Client: I'm starting from two sequences. The target is an SCP2 domain-containing protein from Actinomycetes, possibly one domain of it: MKPYFNDASEVYQYLGGVFHVADAHPDVGPRLRASGLTFRIDYSRPAAILTVRMRPEGIEVIEGATDVRPDVRLAMSADNGDRFWRGEYNAAVGLATGEVRARGPVSKLLSLLPLAKPVFPIYQEMIAAKDRKAGP
The starting binder is a 73-residue, three-helix miniprotein: SRSRRVVRRLIRMLRRLLREFRRNRKGASAEAVAKVREAWRELDRIERSGDVGESIRRLLEIFDAIIELLANA

Folding the sequences together gives this model.
Amino acid sequence: MKPYFNDASEVYQYLGGVFHVADAHPDVGPRLRASGLTFRIDYSRPAAILTVRMRPEGIEVIEGATDVRPDVRLAMSADNGDRFWRGEYNAAVGLATGEVRARGPVSKLLSLLPLAKPVFPIYQEMIAAKDRKAGP
Amino acid sequence: SRSRRVVRRLIRMLRRLLREFRRNRKGASAEAVAKVREAWRELDRIERSGDVGESIRRLLEIFDAIIELLANA
């Protein structure tokens, strides 16, 4: 099956970019920043590394290899990352099936899960731009 | 069966989340403590029942309840 994202640059544009949208969101941004959490996602198909730092001054998104130490480290396919932000992927099922692998205090990351829901429709608009660009 | 494996993995994951909540809680309310105990008892009941048909749905409901606890802690 063909991966939805063509390369790591697209993963960073959309799956990284959604955190900039979340940071700017008037209800979601402040709560994410207050968490102080740093997490890393090792995406596959295509391979891409995303490190997200929730700081009082803003959410930093680091693309690729970094010496920044995450609190929580995740691994999953980029297709499942896309499905998650579309609101089409159950995190519990992903963890149970091994499609999402996690190391560290996963409960800290999961406590932020309800904050993703308001972002789902915004991500759907972002990704619709990609689908229109690809054309019929 | 594959469904029984998913049920076992969900139970194991949810127990891990409950243990992490207990370890990291500071000043958790009596209500939160009671909800954790009830969630644990329900996981035990599901595991003993062996009934796969309803178990996944019930486990996902427990997951949602645990997420609410974590988000409000």
């Amino acid at each position: 099956m063909k991966p939805y994202f063509n390369d790591a640059s697209e993963v960073y544009q959309y799956l990284g970019g959604v955190f900039h949208v979340a940071d700017a969101h008037p209800d979601v941004g402040p709560r994410l920043r207050a968490s102080g959490l740093t997490f890393r996602i090792d995406y596959s198909r295509p391979a891409a590394i995303l490190t997200v730092r929730m700081r009082p001054e803003g959410i930093e998104v680091i693309e690729g290899a970094t010496d920044v130490r995450p609190d929580v480290r995740l691994a999953m396919s980029a297709d499942n990352g896309d499905r998650f932000w579309r609101g089409e992927y159950n995190a519990a099922v992903g963890l149970a099936t091994g499609e999402v692998r996690a190391r560290g205090p996963v409960s800290k990351l999961l406590s932020l899960l309800p904050l993703a829901k308001p972002v789902f429709p915004i991500y759907q608009e972002m990704i619709a731009a990609k689908d229109r660009k690809a054309g019929p | 069966s594959r469904s029984r494996r998913v049920v076992r993995r969900l139970i194991r994951m949810l127990r891990r989340l409950l243990r992490e909540f207990r370890r990291n809680r500071k000043g958790a309310s009596a209500e939160a403590v009671a909800k954790v105990r009830e969630a644990w008892r329900e996981l035990d009941r599901i595991e003993r029942s062996g009934d796969v048909g309803e178990s996944i749905r019930r486990l996902l409901e427990i997951f949602d309840a645990i997420i609410e606890l974590l988000a409000n802690a």
Where on the target does it sit?

Consultant: Mostly on two helical stretches. One runs from Ala91 to Thr97 and the other from Val106 to Pro114, with Asn90, Gly104 and Pro105 in loops beside them. Much of this surface is apolar, with polar groups at Ser107, Lys108 and Ser111. The binder covers it with helices 1 and 3. From helix 1, Leu10 and Met13 lie against the target's Ala92, Leu17 meets Leu110, and Glu20 hydrogen-bonds at Ser107. From helix 3, Phe63 reaches Ala92, Leu110 and Leu113, while Ile67 and Leu70 cover the second target helix. Every structure and every verdict here comes from a structure prediction model; no assay has measured binding.

Client: The first candidate has three edits: E20R, L60F and F63Y. Binder Glu20 hydrogen-bonds to the target's Ser107, Leu60 sits against Val93, and Phe63 fills the space between Ala92, Leu110 and Leu113. What happens?

Consultant: The set is strongly disfavored by the calculation, so the starting sequence remains the working design. The model no longer places the three new side chains with confidence, so there are no new contacts to interpret. Reversing a charge at 20 and adding a polar hydroxyl at 63 are both plausible causes, but the edits came together and can't be separated.

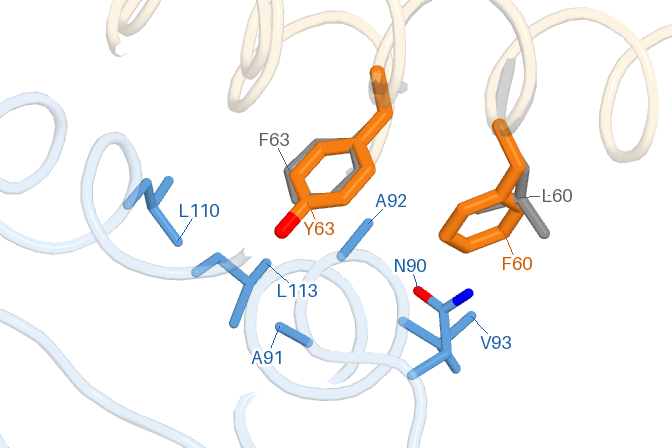
Close-up of L60F and F63Y laid onto the earlier design's pose, with old side chains in gray, new ones in orange and the target's Asn90, Ala91, Ala92, Val93, Leu110 and Leu113 in blue. In every panel, a dashed line is a polar contact in that particular model; some don't hold up in repeat predictions, and the text doesn't count them.

Client: Next is E68M alone, on helix 3. Glu68 has no steady contact with the target. Does an apolar side chain help there?

Consultant: It is predicted to be harmless, with no real gain, and the working design stays as it is. Met68 only grazes the target's Pro114. So slight a contact probably adds little.

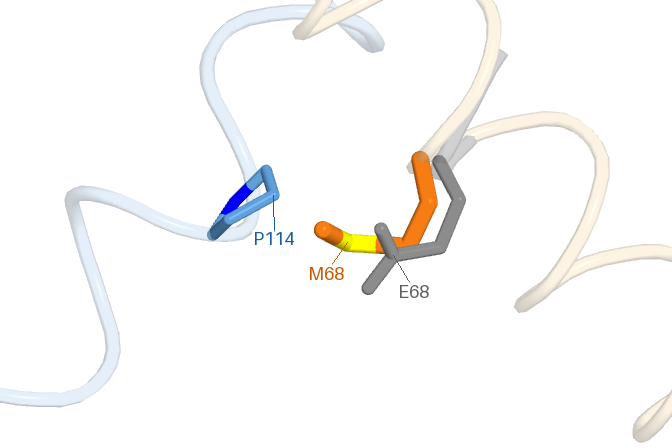
Close-up of E68M beside the target's Pro114.

Client: The next candidate is V6L, near the start of helix 1. Val6 lightly touches the target's Ala96 and Thr97. Does one more carbon matter?

Consultant: This edit is strongly favored by the calculation, and Leu6 enters the working design. The listed contacts are the same light touches on Ala96 and Thr97, so they don't explain so large a predicted gain. A larger apolar side chain does suit an alanine neighbor, but that is only an inference.

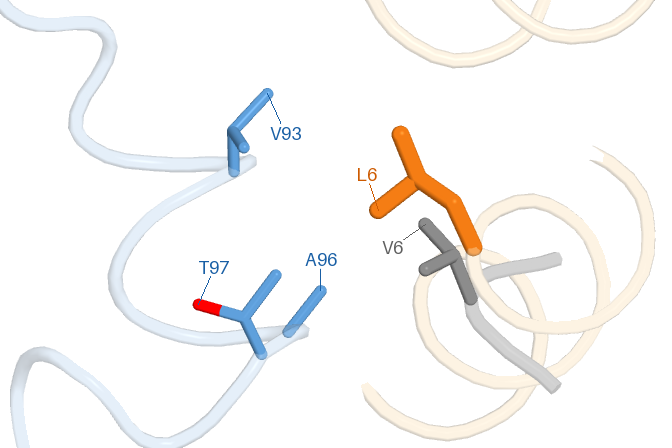
Close-up of V6L near the target's Val93, Ala96 and Thr97.

Client: Now M13A, L17F and I67L together. In the working design, Met13 lies on the target's Ala92 and Leu95, Leu17 on Leu110, and Ile67 on Leu110 and Pro114. Is that a fair trade?

Consultant: Not according to the model, which predicts the combination to be very harmful; the working design is unchanged. Phe17 gains Leu95 and Val106 while keeping Leu110, and Leu67 adds Leu113. Ala13, however, has no steady contact left, and Leu70 shifts from Ser107 to Leu110. Losing the bulk of Met13 may be what hurts, though no candidate tests it alone.

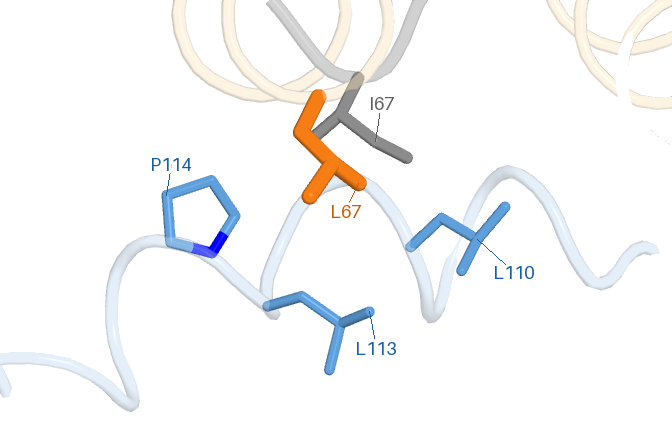
Close-up of I67L with the target's Leu110, Leu113 and Pro114.

Client: The next three are N24E, G50P and I67V. Asn24, toward the end of helix 1, and Gly50, in a loop, have no steady target contact. Ile67 still covers Leu110 and Pro114. What does the model say?

Consultant: The trio is favored by the calculation, a plain gain though not a large one, and all three edits join the working design. Glu24 now lightly touches the target's Lys108, where opposite charges should suit each other. Val67 keeps Pro114 and exchanges Leu110 for Leu113, while Phe63 also picks up Ala91. Pro50 still touches nothing on the target. How much each edit contributes is unknown.

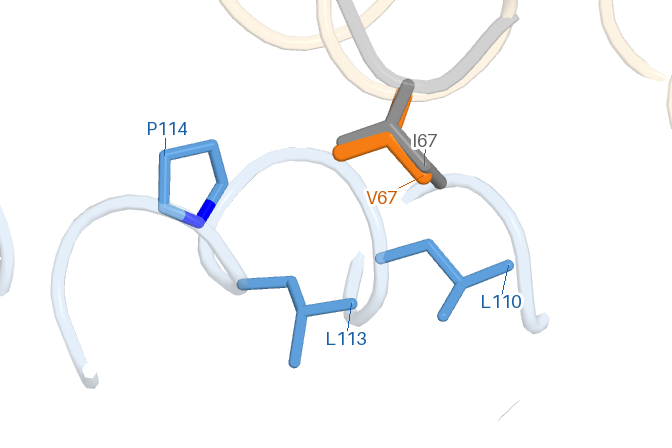
Close-up of I67V with the target's Leu110, Leu113 and Pro114.

Client: L17Y, S29P and L70F come next. Leu17 rests on the target's Leu110 and Leu70 on Ser107 and Ser111, while Ser29, in a loop, touches nothing. Do the aromatic rings improve the fit?

Consultant: Taken together, the edits make no clear difference, and the working design stands. Tyr17 adds Val106, and Phe70 meets Ser107 and Leu110. Elsewhere, Glu24 gains a hydrogen bond to Ser107, but Glu20 loses its contact with Pro105 and its hydrogen bonds to the backbone of Val106 and Ser107. These gains and losses may roughly cancel.

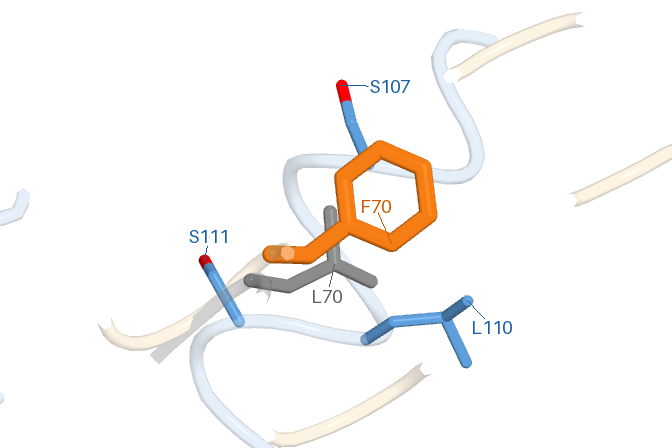
Close-up of L70F with the target's Ser107, Leu110 and Ser111.

Client: The next candidate combines L6D, E24Q and L70F. Leu6 lightly touches the target's Ala96 and Thr97, Glu24 grazes Lys108, and Leu70 covers Ser107 and Ser111. How does it fare?

Consultant: Badly: the set is strongly disfavored by the calculation, and nothing is carried forward. Yet the contacts hardly change. Asp6 and Phe70 touch the same target residues as before, and Gln24 brushes Pro105 and Ser107 as well as Lys108. A likely reason is the charge that L6D places beside apolar Ala96, though this candidate doesn't isolate it.

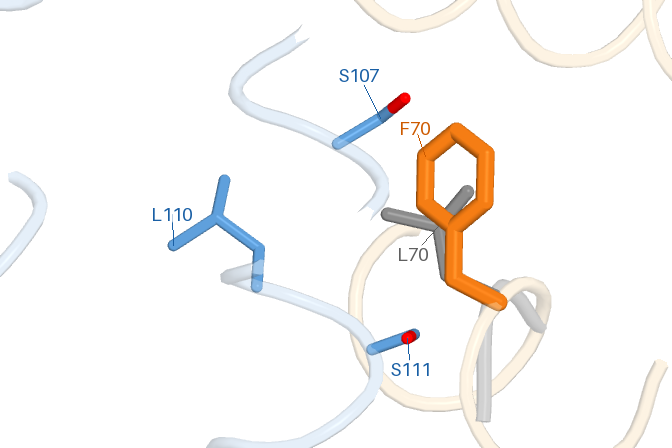
Close-up of L70F with the target's Ser107, Leu110 and Ser111.

Client: I46V is a single edit on helix 2, where Ile46 has no steady contact with the target. Does it register at all?

Consultant: Hardly. The edit is predicted to be harmless, and the working design keeps Ile46. Val46 doesn't reach the target either, and the change is a small one between two apolar side chains.

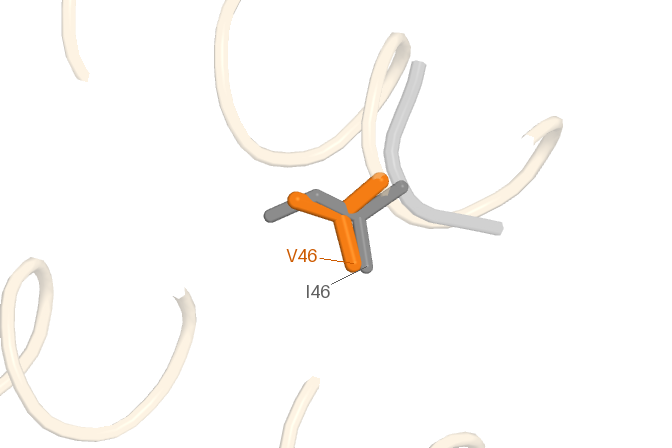
Close-up of I46V, with no target residue close enough to be drawn.

Client: Then L17Y, E68M and L70F together. Leu17 touches Leu110, Glu68 grazes Pro114, and Leu70 covers Ser107 and Ser111. Does the combination add up to something?

Consultant: The calculation sees no meaningful change, so the working design is kept. Tyr17 reaches Val106 as well as Leu110, while Met68 and Phe70 keep the contacts of the residues they replace. Leu60 gains Asn90 and Ala71 gains Ser111, but Glu20 gives up Pro105 and its hydrogen bond to the backbone of Val106. Again, the new contacts may only offset the lost ones.

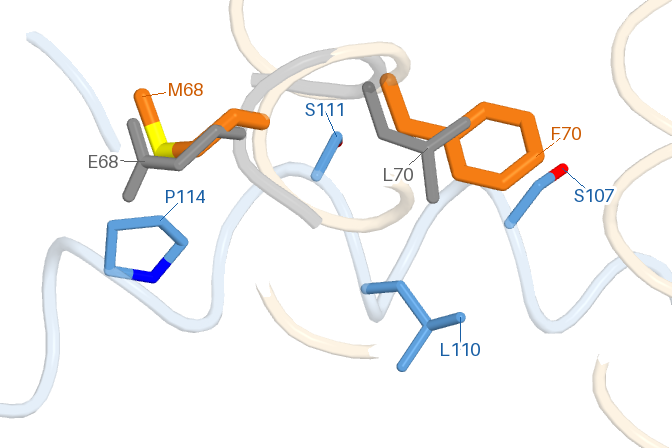
Close-up of L70F and E68M with the target's Ser107, Leu110, Ser111 and Pro114.

Client: A39L, L60N and L70F follow. Ala39, on helix 2, touches nothing on the target. Leu60 lightly touches Asn90, Ala92 and Val93, and Leu70 covers Ser107 and Ser111. Is a polar residue tolerable at 60?

Consultant: It seems to be, at least in this company: the set is predicted to be harmless but no improvement, and the working design remains. Asn60 makes a hydrogen bond to the target's Asn90 in place of Leu60's light contacts, a reasonable pairing of two polar side chains. Phe70 holds the same two serines, and Leu39 stays clear of the target.

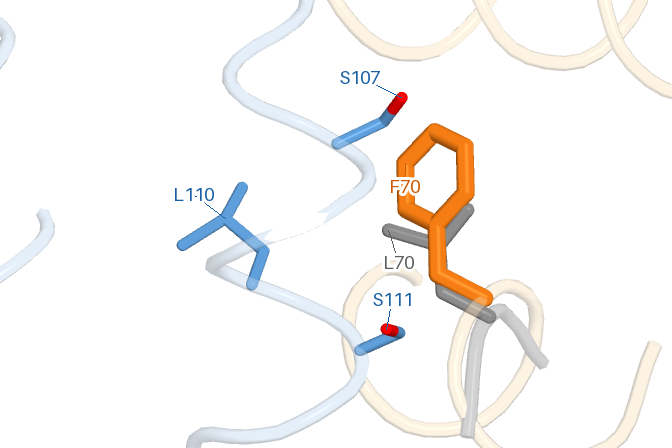
Close-up of L70F with the target's Ser107, Leu110 and Ser111.

Client: The next set is E31A, I56L and L60N. Neither Glu31, on helix 2, nor Ile56, on helix 3, has a steady target contact, and Leu60 has the light ones just described. What is the verdict?

Consultant: About level with the working design, which therefore stays. Asn60 again hydrogen-bonds to Asn90, and the other two new residues don't touch the target. The polar contact probably makes up for the light apolar ones it replaces.

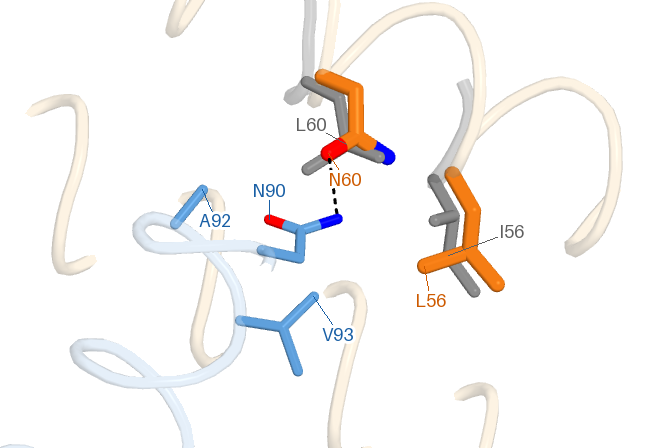
Close-up of L60N and I56L with the target's Asn90, Ala92 and Val93.

Client: Now E20D, E31A and L60N. Glu20 looks important: it lies on Pro105 and Ser107, and hydrogen-bonds to the backbone of Val106 and Ser107 and to Ser107's side chain. Glu31 touches nothing, and Leu60 has its light contacts. Does shortening the acid cost much?

Consultant: Surprisingly little. The set is predicted to be harmless, and the working design is retained. Asp20, one carbon shorter, has no steady target contact, yet the prediction holds level. Glu24 gains a hydrogen bond to Ser107 and Asn60 one to Asn90, which may compensate.

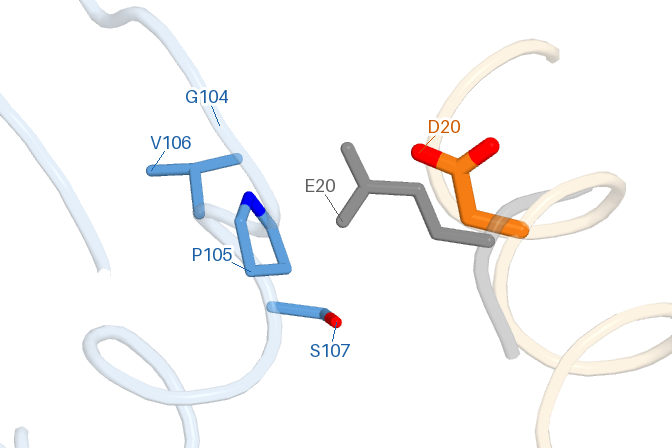
Close-up of E20D with the target's Gly104, Pro105, Val106 and Ser107.

Client: L17W, F63M and V67L all fall within the apolar contact. Leu17 touches Leu110; Phe63 touches Ala91, Ala92, Leu110 and Leu113; Val67 touches Leu113 and Pro114. Can the site absorb all three?

Consultant: The model predicts great harm, and none of the three is adopted. It gives no confident placement for the new side chains, so the contacts can't show which edit is at fault. Changing the size and shape of three neighboring apolar side chains at once may simply spoil the fit.

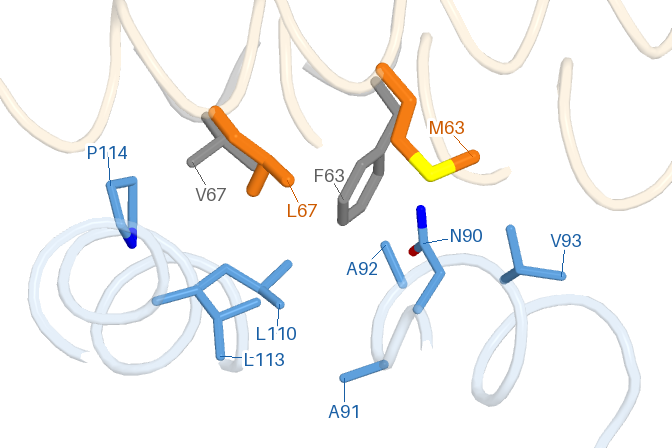
Close-up of F63M and V67L with the target's Asn90, Ala91, Ala92, Val93, Leu110, Leu113 and Pro114.

Client: E31A now appears alone. Glu31 has no steady target contact. Does removing its charge matter?

Consultant: No difference worth acting on: the edit is predicted to be harmless, and Glu31 stays in the working design. Ala31 doesn't contact the target either, which fits the flat result.

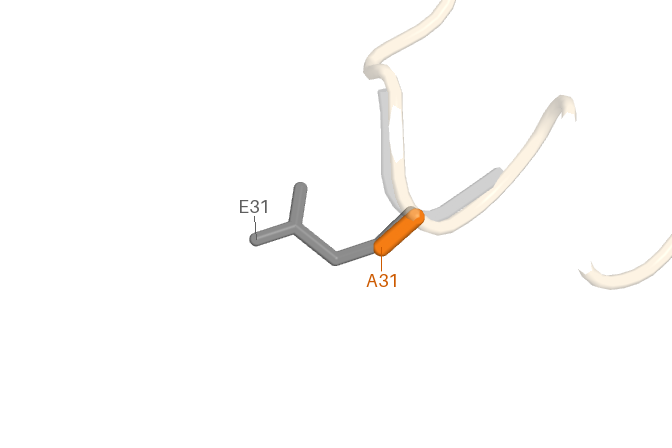
Close-up of E31A, with no target residue close enough to be drawn.

Client: L6K is also a single edit. Leu6 lightly touches Ala96 and Thr97. Would a long, positively charged side chain do the same job?

Consultant: The calculation strongly disfavors it, and Leu6 remains. Lys6 drops both contacts and only grazes the target's Val93. A charge next to apolar residues is the likely problem, and here no other edit confuses the picture.

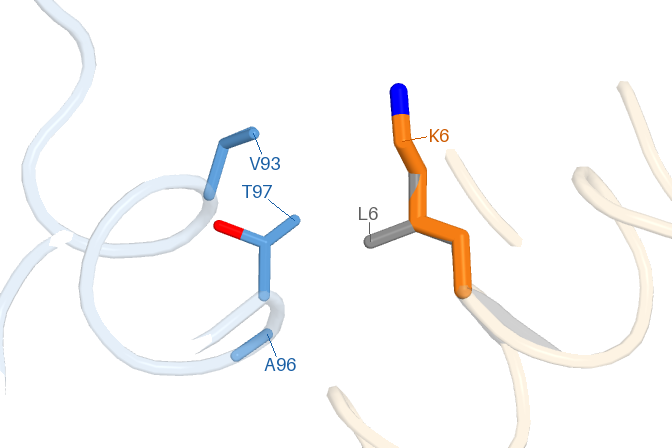
Close-up of L6K with the target's Val93, Ala96 and Thr97.

Client: F63H changes one residue in the middle of helix 3's contact. Phe63 touches Ala91, Ala92, Leu110 and Leu113. Is another aromatic ring enough?

Consultant: It isn't: the edit is predicted to be very harmful, and the working design keeps Phe63. His63 holds only Ala92, and Glu20 loses its hydrogen bond to the backbone of Val106. Histidine is smaller and more polar than phenylalanine, which probably suits this apolar pocket poorly.

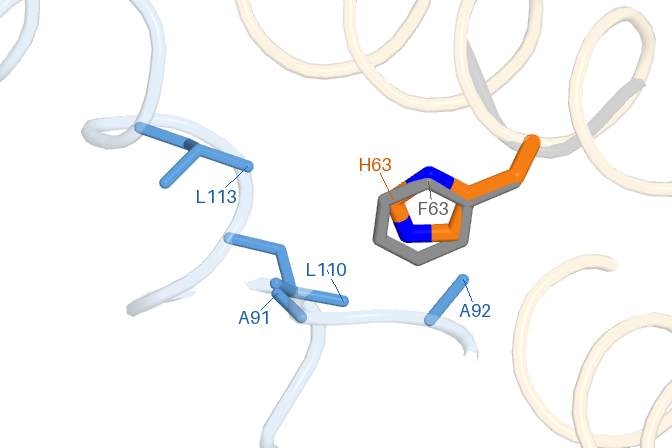
Close-up of F63H with the target's Ala91, Ala92, Leu110 and Leu113.

Client: That completes the series. Which design comes out best?

Consultant: The one carrying V6L, N24E, G50P and I67V, which the calculation places far ahead of the starting design: SRSRRLVRRLIRMLRRLLREFRRERKGASAEAVAKVREAWRELDRIERSPDVGESIRRLLEIFDAIVELLANA

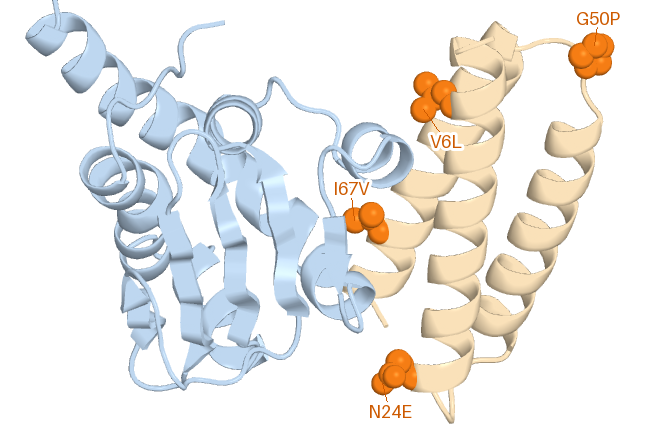
The whole final complex, with the target in pale blue, the binder in pale orange and the side chains that differ from the start as orange spheres.

Client: So what does this target want from a binder?

Consultant: The predictions favor an apolar face on helices 1 and 3, with acidic residues toward the end of helix 1. Position 63 should stay phenylalanine: histidine alone is predicted to be very harmful, and tyrosine and methionine appear only in failing sets. Position 6 wants leucine. Valine is predicted to be weaker, lysine alone does great harm, and aspartate appears in a set that fares just as badly.

Client: And the rest of the contact?

Consultant: Methionine at 13 looks worth keeping, though alanine was tried only alongside other edits. At 17, leucine is the safe choice; tyrosine is tolerated in two sets, while phenylalanine and tryptophan occur only in failing ones. Position 67 suits valine, with leucine seen only in failing sets. Position 70 accepts leucine or phenylalanine, and 60 accepts leucine or asparagine. Leu10 and Arg9 also touch the target but were never varied.

Client: Where does charge belong?

Consultant: Near the target's Ser107 and Lys108. Glutamate at 20 and 24 fits there, though aspartate at 20 is tolerated in one set; arginine at 20 appears only in a failing one. What to avoid is charge at 6, a polar ring at 63, and several simultaneous changes in the apolar core of the contact. Edits away from the target, such as those at 31 and 46, are predicted to change little.